Client: The target is a helix-turn-helix transcriptional regulator from Actinomycetes: MEQPDRTDPGLAAVLHALGDPVRLDLVRRMAGNGECTCSPDGLGVPRSTLSNHWRILREAGITRTRRDGKARLMTLRRADLDTRFPGLLAAVLAENGRRTH

The starting binder is an antibody Fv: VH: EVQLVESGGGLVQPGGSLRLSCAASGFTFSHYQMNWVRQAPGKGLEWVGQIRNEFYSYTTHYAESVKGRFTISRDDSKNSLYLQMNSLKTEDTAVYYCARFNQMSPPSGYWGQGTTVTVSS VL: DIVMTQTPLSLSVTPGQPASISCKSSQSLRESLIFIALNWVLQKPGQSPQRLIYEASNRSSGVPDRFSGSGSGTDFTLKISRVEAEDVGVYYCMQGVGNITFGQGTKLEIK

In silico complex, binder last:
């Protein structure tokens, strides 16, 4: 049996990346806000701390980021994650019963 | 460019019904939760309700003042948001805004121009 | 629902002077370790509302740096360091934890 593509992190890597309260909150907000132009500035944590969280999510294949001028556009790789790990992302995000903003 | 355009406002008698529409463009509508906000003449802003996106199963939430009388729906294939208003009261007289609020994006809340609903005998 | 209380409800300010608007919530607006669900919205005469400040202290694009937001928990403040004529309008605080609610509004006028 062929091994999975090594450029796509496996389930354990994805779960590890989601195992942080800040990263879970980022993912939940992206799910409710579509493609986000999210700046590290002004979010109440140091810029380097937020950049590291986004790097971790990106490297785990949970998000993708592209540049649009000065803005950075972040999206969940939802279709990809749903295909590779059916039900995972939905279960993670559905457990948050709080109203969205 | 993000645009939100409300329509369907008008004059209606108490107890009547009216359906408002909001046409969205310039963004992937299906990815966003959407809001209705109203403003009675000479008064402040009042949130009416919200509908979440498909990921959150299109769940809706309403202000207590409209619960049971108003219904929010959306058609993602038409990039459209709707507000069905039933059992209208004179205190429902307002300009109704469709809005996309986003706390993580530089686009800092998009509001339509509003559509006026007048409820009077 | 979270009640948002603004003070004052009306301000009359001489051009060039500072202004300060307080907003208090009936419960904490902290959503997470990094997000505060408090926004400031300005409605200029005859216009649709527009967001001025998001996440309590972050200026929206195009907002002059004379506007600043501060606060946490239940107590929030919007300050204008030097009021100008184009600053007239009604200022609302708005919270996004649970059902969205607005403060009563603070009307800013020029003396």
């Amino acid at each position: 049996m062929e091994q999975p593509d090594r450029t796509d992190p496996g389930l354990a890597a994805v779960l590890h990346a989601l195992g942080d309260p800040v990263r879970l909150d980022l993912v939940r907000r992206m799910a409710g806000n579509g493609e986000c132009t999210c700046s590290p500035d002004g979010l109440g944590v140091p810029r380097s701390t937020l950049s590291n969280h986004w790097r971790i999510l990106r490297e785990a294949g949970i998000t993708r980021t592209r540049r649009d001028g000065k803005a950075r556009l972040m999206t969940l790789r939802r279709a990809d994650l749903d295909t590779r790990f059916p039900g995972l992302l939905a279960a993670v995000l559905a457990e948050n019963g709080r109203r969205t903003h | 460019e993000v645009q939100l355009v409300e329509s369907g406002g008008g004059l209606v008698q108490p107890g009547g019904s009216l359906r408002l529409s909001c046409a969205a463009s310039g963004f992937t509508f299906s990815h966003y939760q959407m809001n209705w906000v109203r403003q009675a003449p000479g008064k402040g802003l009042e949130w009416v309700g919200q509908i979440r996106n498909e990921f959150y199963s299109y769940t809706t939430h309403y202000a207590e003042s409209v619960k049971g009388r108003f219904t929010i729906s959306r058609d993602d294939s038409k990039n459209s948001l709707y507000l069905q208003m039933n059992s209208l009261k004179t205190e429902d007289t307002a300009v109704y805004y469709c809005a996309r609020f986003n706390q993580m994006s530089p686009p800092s809340g998009y509001w339509g121009q509003g559509t006026t609903v007048t409820v009077s005998s | 629902d979270i009640v948002m209380t603004q003070t004052p409800l009306s301000l009359s300010v001489t051009p060039g002077q500072p202004a300060s608007i307080s907003c208090k919530s009936s419960q904490s607006l902290r959503e997470s370790l990094i997000f505060i669900a408090l926004n400031w919205v300005l409605q200029k005469p005859g216009q649709s509302p527009q967001r001025l400040i998001y996440e309590a202290s972050n200026r929206s694009s195009g907002v002059p740096d004379r506007f600043s937001g501060s606060g946490s928990g239940t107590d929030f403040t919007l300050k204008i360091s030097r009021v100008e004529a184009e600053d007239v309008g009604v200022y609302y605080c708005m919270q996004g934890v649970g059902n969205i609610t607005f403060g009563q509004g603070t009307k800013l006028e020029i003396k």

Where do they meet?

Consultant: Every structure and binding outcome here is computed rather than measured. Numbering is sequential along each chain; binder residues carry VH or VL, and all others are the target's.

CDR-L1 lies along a target helix, with VL I34 and VL F35 against L26 and its neighbors, and VL E31 paired with R29. VH N53 and VH Y56 hydrogen-bond to the backbone near that helix's end. VH Y32 covers N33 and G34, where a loop begins, and CDR-H3 reaches R29, N33 and T37. The best design so far is the reference, beginning with this one.

Client: What does VH Q33G do?

Consultant: This CDR-H1 glutamine only grazes G32, T100 and H101. Predicted affinity falls sharply, and no reliable pose emerges. Such light contacts don't explain the loss; glycine may make the loop too flexible.

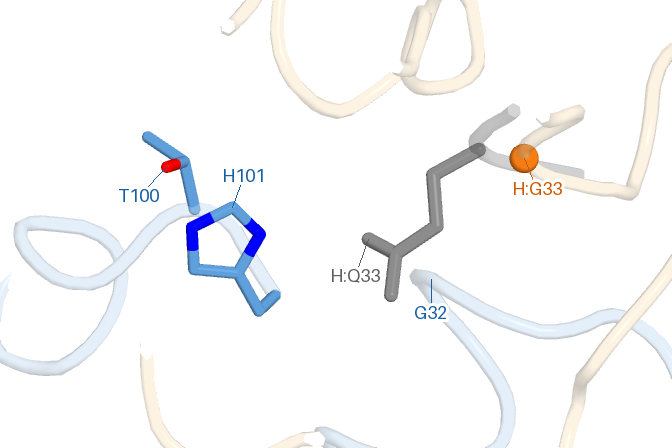
VH Q33G near G32, T100 and H101, with the old side chain gray, the new residue orange and target residues blue. Dashes in these pictures mark polar contacts in a single prediction; a bond that most other predictions lack is treated as absent in the text.

Client: What about reversing a charge with VL E31R?

Consultant: The glutamate forms a salt bridge with R29 and hydrogen-bonds to H101. Predicted affinity is essentially unchanged. The arginine sits near the like-charged R29, but VL E55 picks up a salt bridge to that residue, which may compensate.

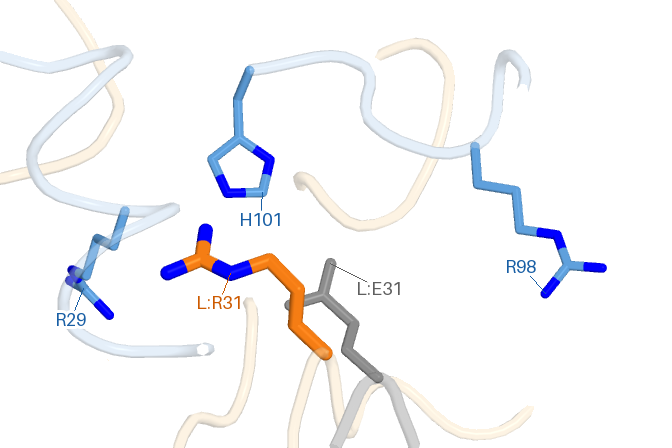
VL E31R with target R29, R98 and H101.

Client: And VL F35Y together with VL G96E?

Consultant: VL F35 rests against D25, L26, R29 and L43, while VL G96 brushes T100 and H101. The pair is predicted to impair binding, and the binder cannot be placed with confidence. Either the added hydroxyl or the new acidic side chain could be hard to accommodate.

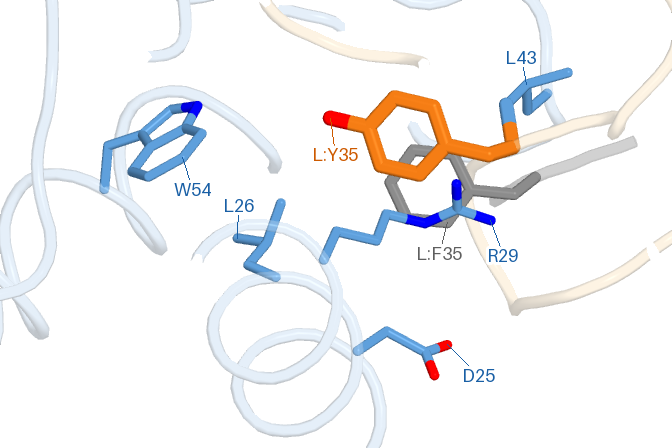
VL F35Y among target D25, L26, R29 and L43.

Client: How does VH N102D fare?

Consultant: This CDR-H3 asparagine lies against N33. With aspartate, predicted affinity holds about level. The contact with N33 becomes marginal, suggesting that it contributes little in this design.

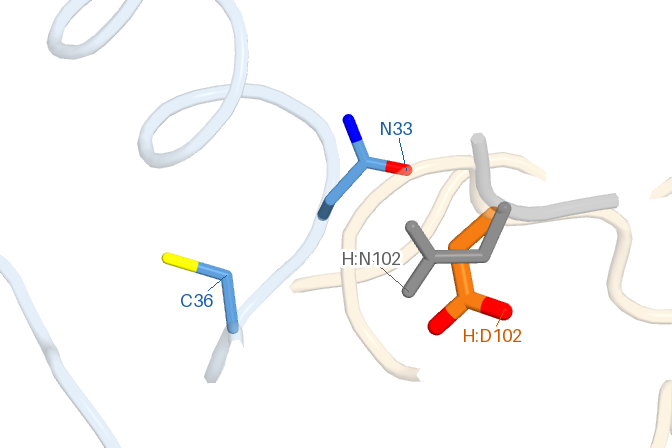
VH N102D beside target N33 and C36.

Client: What happens with VL I34W?

Consultant: The isoleucine sits in a hydrophobic patch formed by V22, L26 and V45. Tryptophan is predicted to impair binding severely, leaving no dependable pose. It is hydrophobic too, so its bulk and shape are the likelier problem.

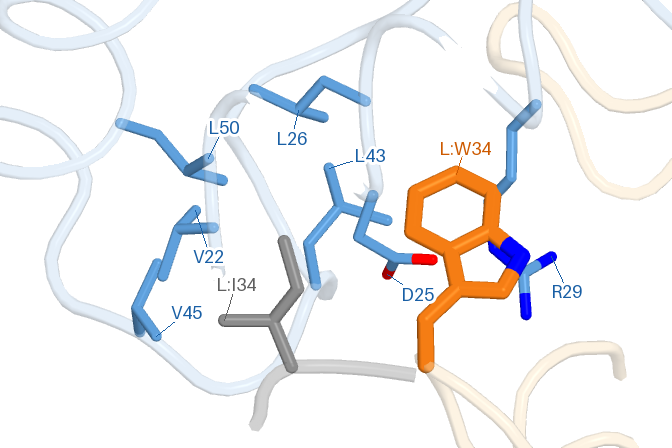
VL I34W laid onto the reference pose, among target V22, L26, V45 and L50.

Client: And VH Y56R, in CDR-H2?

Consultant: The tyrosine covers A31 and G32 and hydrogen-bonds to the R28 backbone. Predicted affinity falls steeply, and the complex has no trustworthy arrangement. A flat ring probably suits these small residues better than a flexible side chain that brings positive charge near R28.

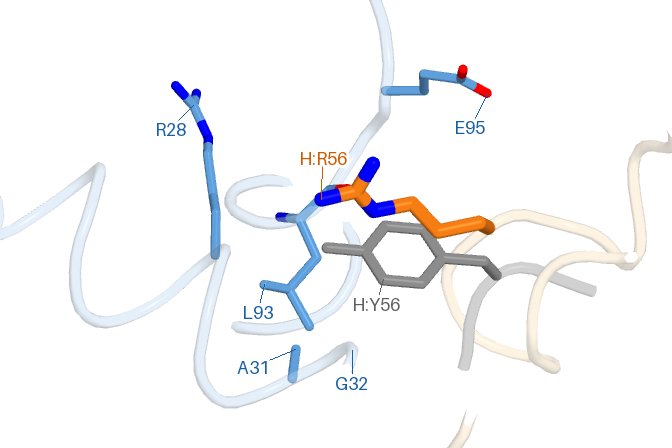
VH Y56R with target R28, A31, G32 and L93.

Client: Suppose VH P107H is combined with VL E31D?

Consultant: The proline has no lasting target contact, and the glutamate engages R29 and H101. Predicted affinity rises, and this design becomes the reference, carrying both mutations forward. VH H107 lies against D68 and hydrogen-bonds to it, VH S105 gains a hydrogen bond to E35, and VL D31 keeps the glutamate's partners. The new CDR-H3 contacts are a plausible cause, though neither mutation is seen alone.

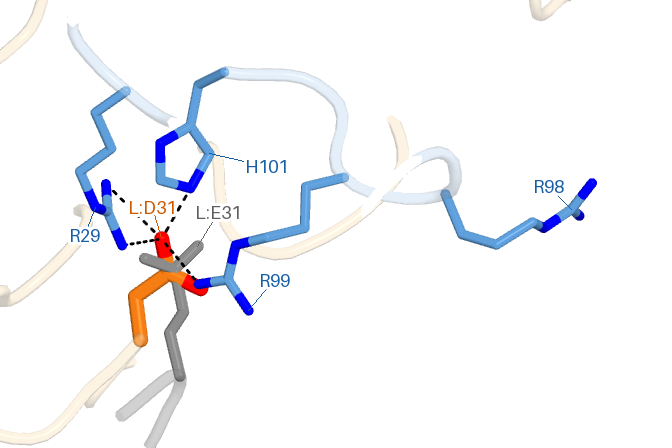
VL E31D with target R29, R98, R99 and H101.

Client: What do VH M104E and VL I34F do together?

Consultant: The methionine touches R29 and C36 and shares a backbone hydrogen bond with T37; the isoleucine contacts V22, L26, V45 and L50. The combination is predicted to impair binding. VH E104 gains a salt bridge with R29, but VL F34 loses L26 and V45. A poorer hydrophobic fit would agree with the tryptophan result, although losing methionine may also cost something.

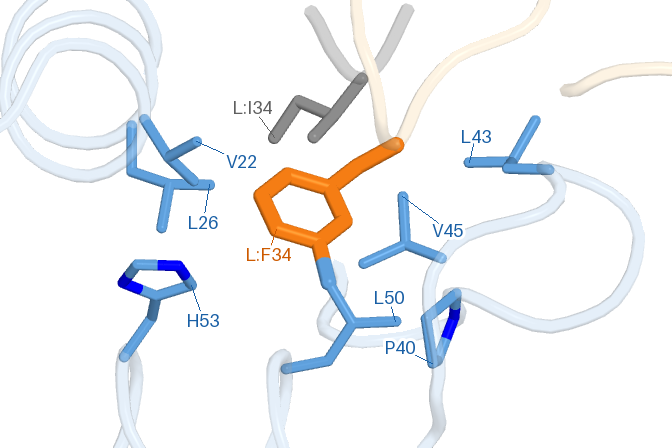
VL I34F among target V22, L26, V45 and L50.

Client: How about VH N53S with VL G98L?

Consultant: The asparagine hydrogen-bonds to the A31 backbone, and the glycine's backbone bonds to T100. Predicted affinity falls a long way, with no convincing pose. Serine may be too short to reach, or leucine may crowd the target's tail; the effects can't be separated.

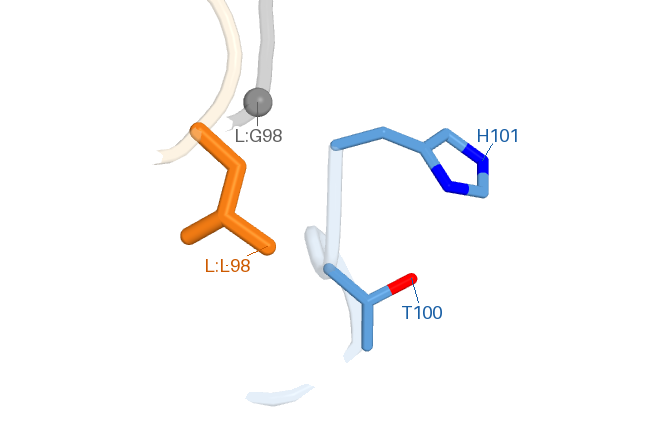
VL G98L beside target T100 and H101.

Client: What comes of VH F55A?

Consultant: The phenylalanine leans on A31, R78 and L93. Alanine is predicted to improve binding and joins the reference. It only skims those residues, while VH H31 gains a backbone hydrogen bond with G34 and VL D31 loses H101. Removing the ring may let VH settle more comfortably.

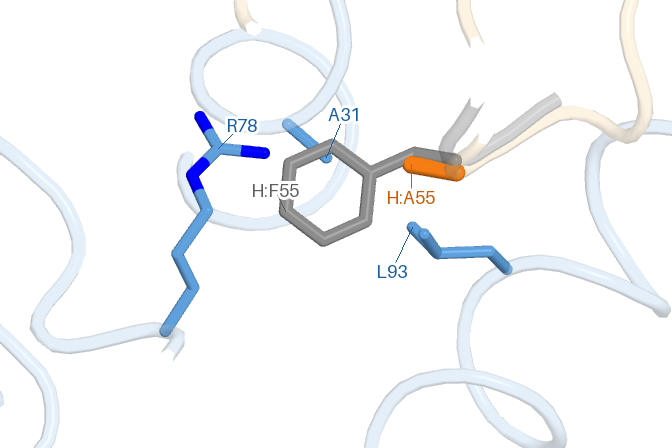
VH F55A facing target A31, R78 and L93.

Client: And VH Y56F plus VH Q103N?

Consultant: The tyrosine bonds to the R28 backbone and touches A31, G32 and L93; the glutamine has no consistent partner. Predicted affinity hardly moves, so the reference stands. VH F56 keeps the packing without the hydrogen bond, and VH N103 meets H101. The ring seems to matter more than its hydroxyl, unless the second mutation masks a loss.

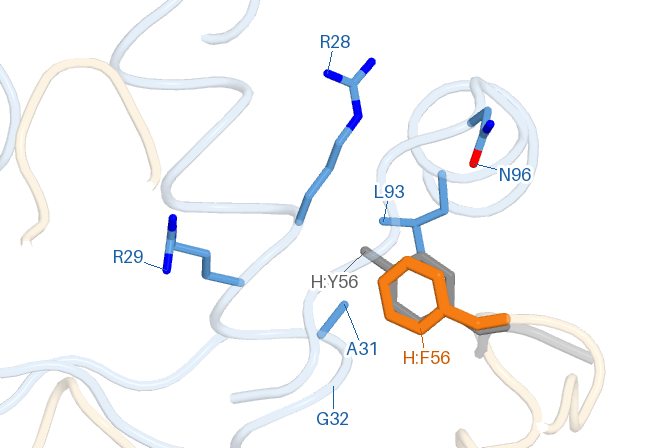
VH Y56F with target R28, A31, G32 and L93.

Client: What is the effect of VH Y32S?

Consultant: This tyrosine lies across N33 and G34. Serine is predicted to impair binding. It makes only a glancing contact with G32, and the backbone bond between VH H31 and G34 disappears. Serine is probably too small to cover this surface.

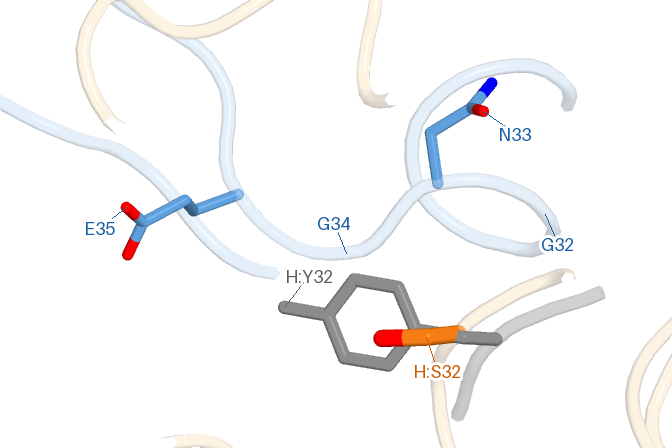
VH Y32S beside target G32, N33, G34 and E35.

Client: And VH S108G, in CDR-H3?

Consultant: The serine makes no persistent contact with the target. Predicted affinity rises, so the mutation is carried into the reference. Glycine makes none either, but VH Q33 gains contacts with G32 and the T100 backbone, and VH R52 meets R99. The effect looks indirect, perhaps through a loop shape that glycine permits.

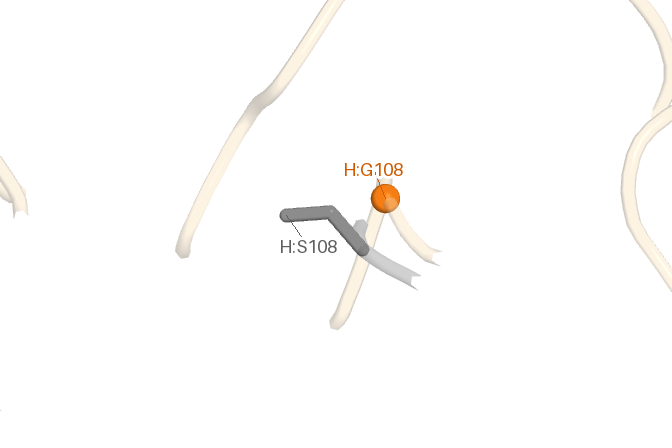
VH S108G, with no target residue close enough to be drawn.

Client: What does VL S32R change?

Consultant: The serine hydrogen-bonds to D25 and R29. Predicted affinity stays much the same. Arginine forms a salt bridge with D25 but also approaches R28, so attraction and repulsion may cancel.

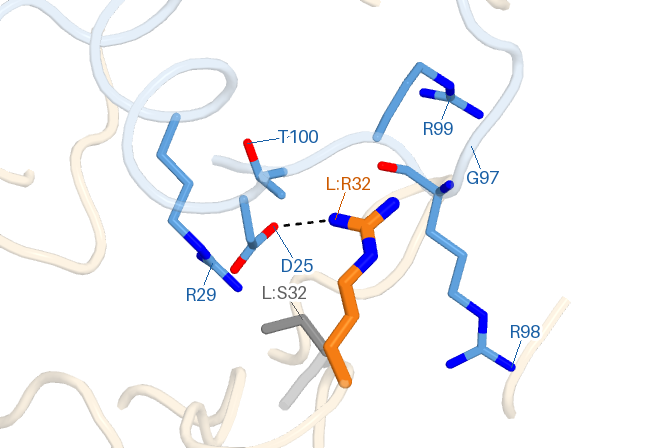
VL S32R with target D25, R29 and G97 through T100.

Client: What if a side chain is trimmed with VH Q50A?

Consultant: In the reference, this glutamine is only loosely in touch with R99, T100 and H101. The mutation leaves predicted binding about where it is and is not kept. Alanine has no regular partner, and other VH contacts with the tail give way to new ones at N33, possibly an even trade.

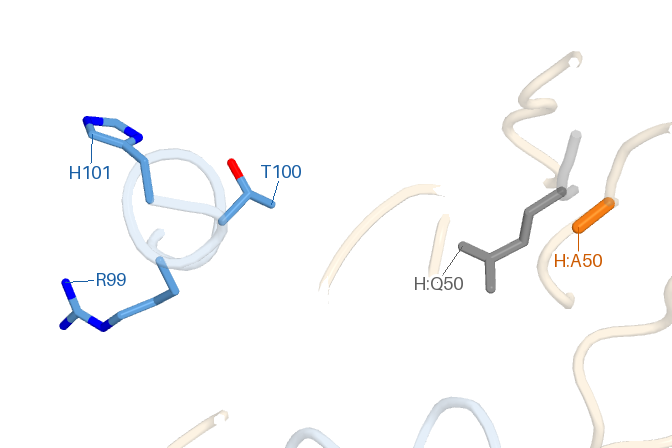
VH Q50A near target R99, T100 and H101.

Client: How do VH N53T and VL F35Q fare as a pair?

Consultant: The asparagine bonds to the A31 backbone, and the phenylalanine presses against L26 and R29. This design is predicted to impair binding greatly. VH T53 keeps the bond and adds contact with G32, while VL Q35 hydrogen-bonds to R29 but loses L26. Lost hydrophobic packing is a reasonable suspect, though the branched threonine may contribute.

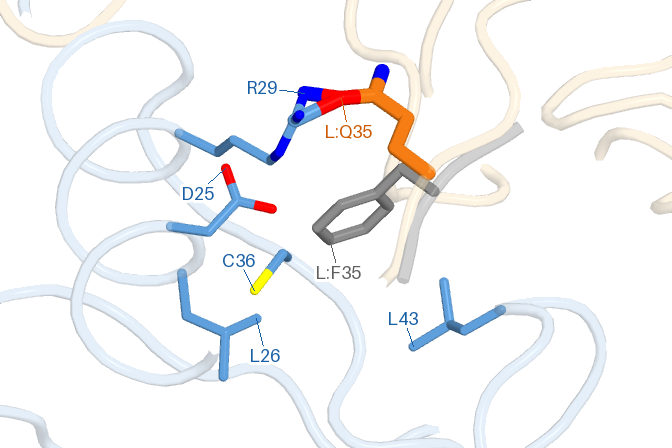
VL F35Q among target D25, L26, R29 and L43.

Client: What about VH Y32Q with VL R30N?

Consultant: The tyrosine covers N33 and G34, and the arginine just reaches L43 and G44. Predicted affinity falls. VH Q32 hydrogen-bonds to the N33 backbone, and VL N30 rests on L43. The serine result at VH position 32 points to the missing ring, without clearing the VL mutation.

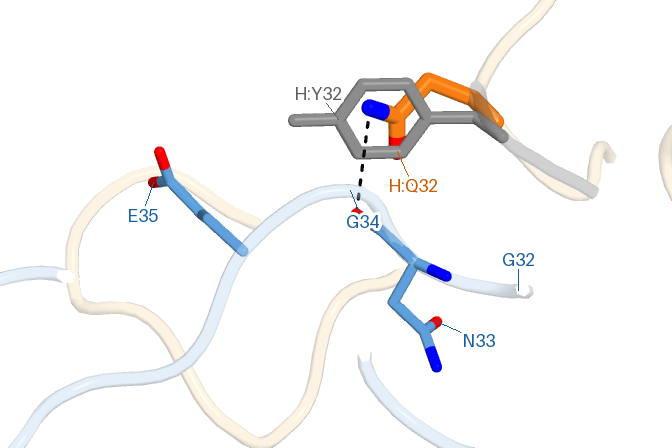
VH Y32Q beside target G32, N33, G34 and E35.

Client: And VH Y32D alone?

Consultant: It replaces the same ring over N33 and G34, and is predicted to impair binding. Aspartate hydrogen-bonds to the G34 backbone, while VH N102 loses its bond to the N33 backbone. A polar contact apparently cannot substitute for the tyrosine's broad packing.

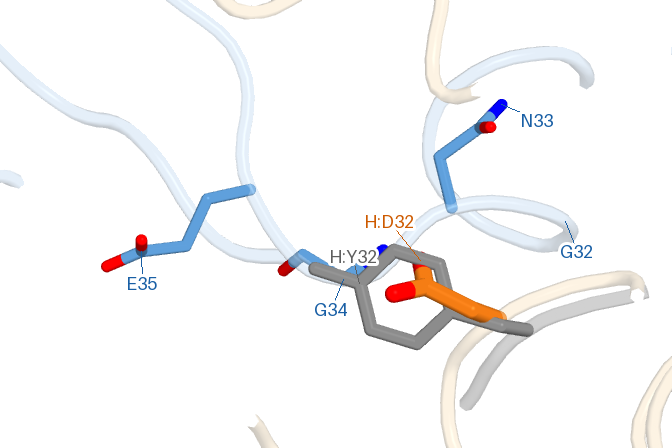
VH Y32D beside target G32, N33, G34 and E35.

Client: Which design comes out best overall?

Consultant: The one carrying VH F55A, VH P107H, VH S108G and VL E31D. Its predicted affinity is far above the starting design's, and its interface is modelled with confidence. Its sequence is: VH: EVQLVESGGGLVQPGGSLRLSCAASGFTFSHYQMNWVRQAPGKGLEWVGQIRNEAYSYTTHYAESVKGRFTISRDDSKNSLYLQMNSLKTEDTAVYYCARFNQMSPHGGYWGQGTTVTVSS VL: DIVMTQTPLSLSVTPGQPASISCKSSQSLRDSLIFIALNWVLQKPGQSPQRLIYEASNRSSGVPDRFSGSGSGTDFTLKISRVEAEDVGVYYCMQGVGNITFGQGTKLEIK

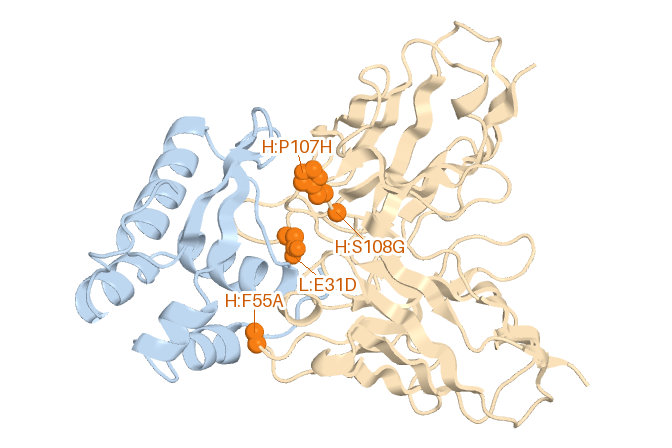
The whole final complex, with the target pale blue, the binder pale orange and side chains that differ from the start as orange spheres.

Client: So what does this target want from a binder?

Consultant: The predictions favor well-fitted hydrophobic side chains around L26: isoleucine at VL 34 and, on the evidence of paired mutations only, phenylalanine at VL 35. They also favor aromatic rings at VH 32 and VH 56, covering the stretch from A31 to G34. Glutamine at VH 33 is worth keeping, and in the best design it links G32 to the tail at T100. Asparagine at VH 53 and glycines at VL 96 and VL 98 are the cautious choices, since none is varied alone.

Small residues are favored at VH 55 and VH 108, where alanine and glycine seem to help other contacts form. Histidine at VH 107, reaching D68, is favored in combination with aspartate at VL 31, facing R29.

The predictions argue against larger rings at VL 34, small or polar replacements for the ring at VH 32, arginine at VH 56 and glycine at VH 33. An added salt bridge or hydrogen bond does not reliably raise predicted affinity here, especially when packing is lost along with it.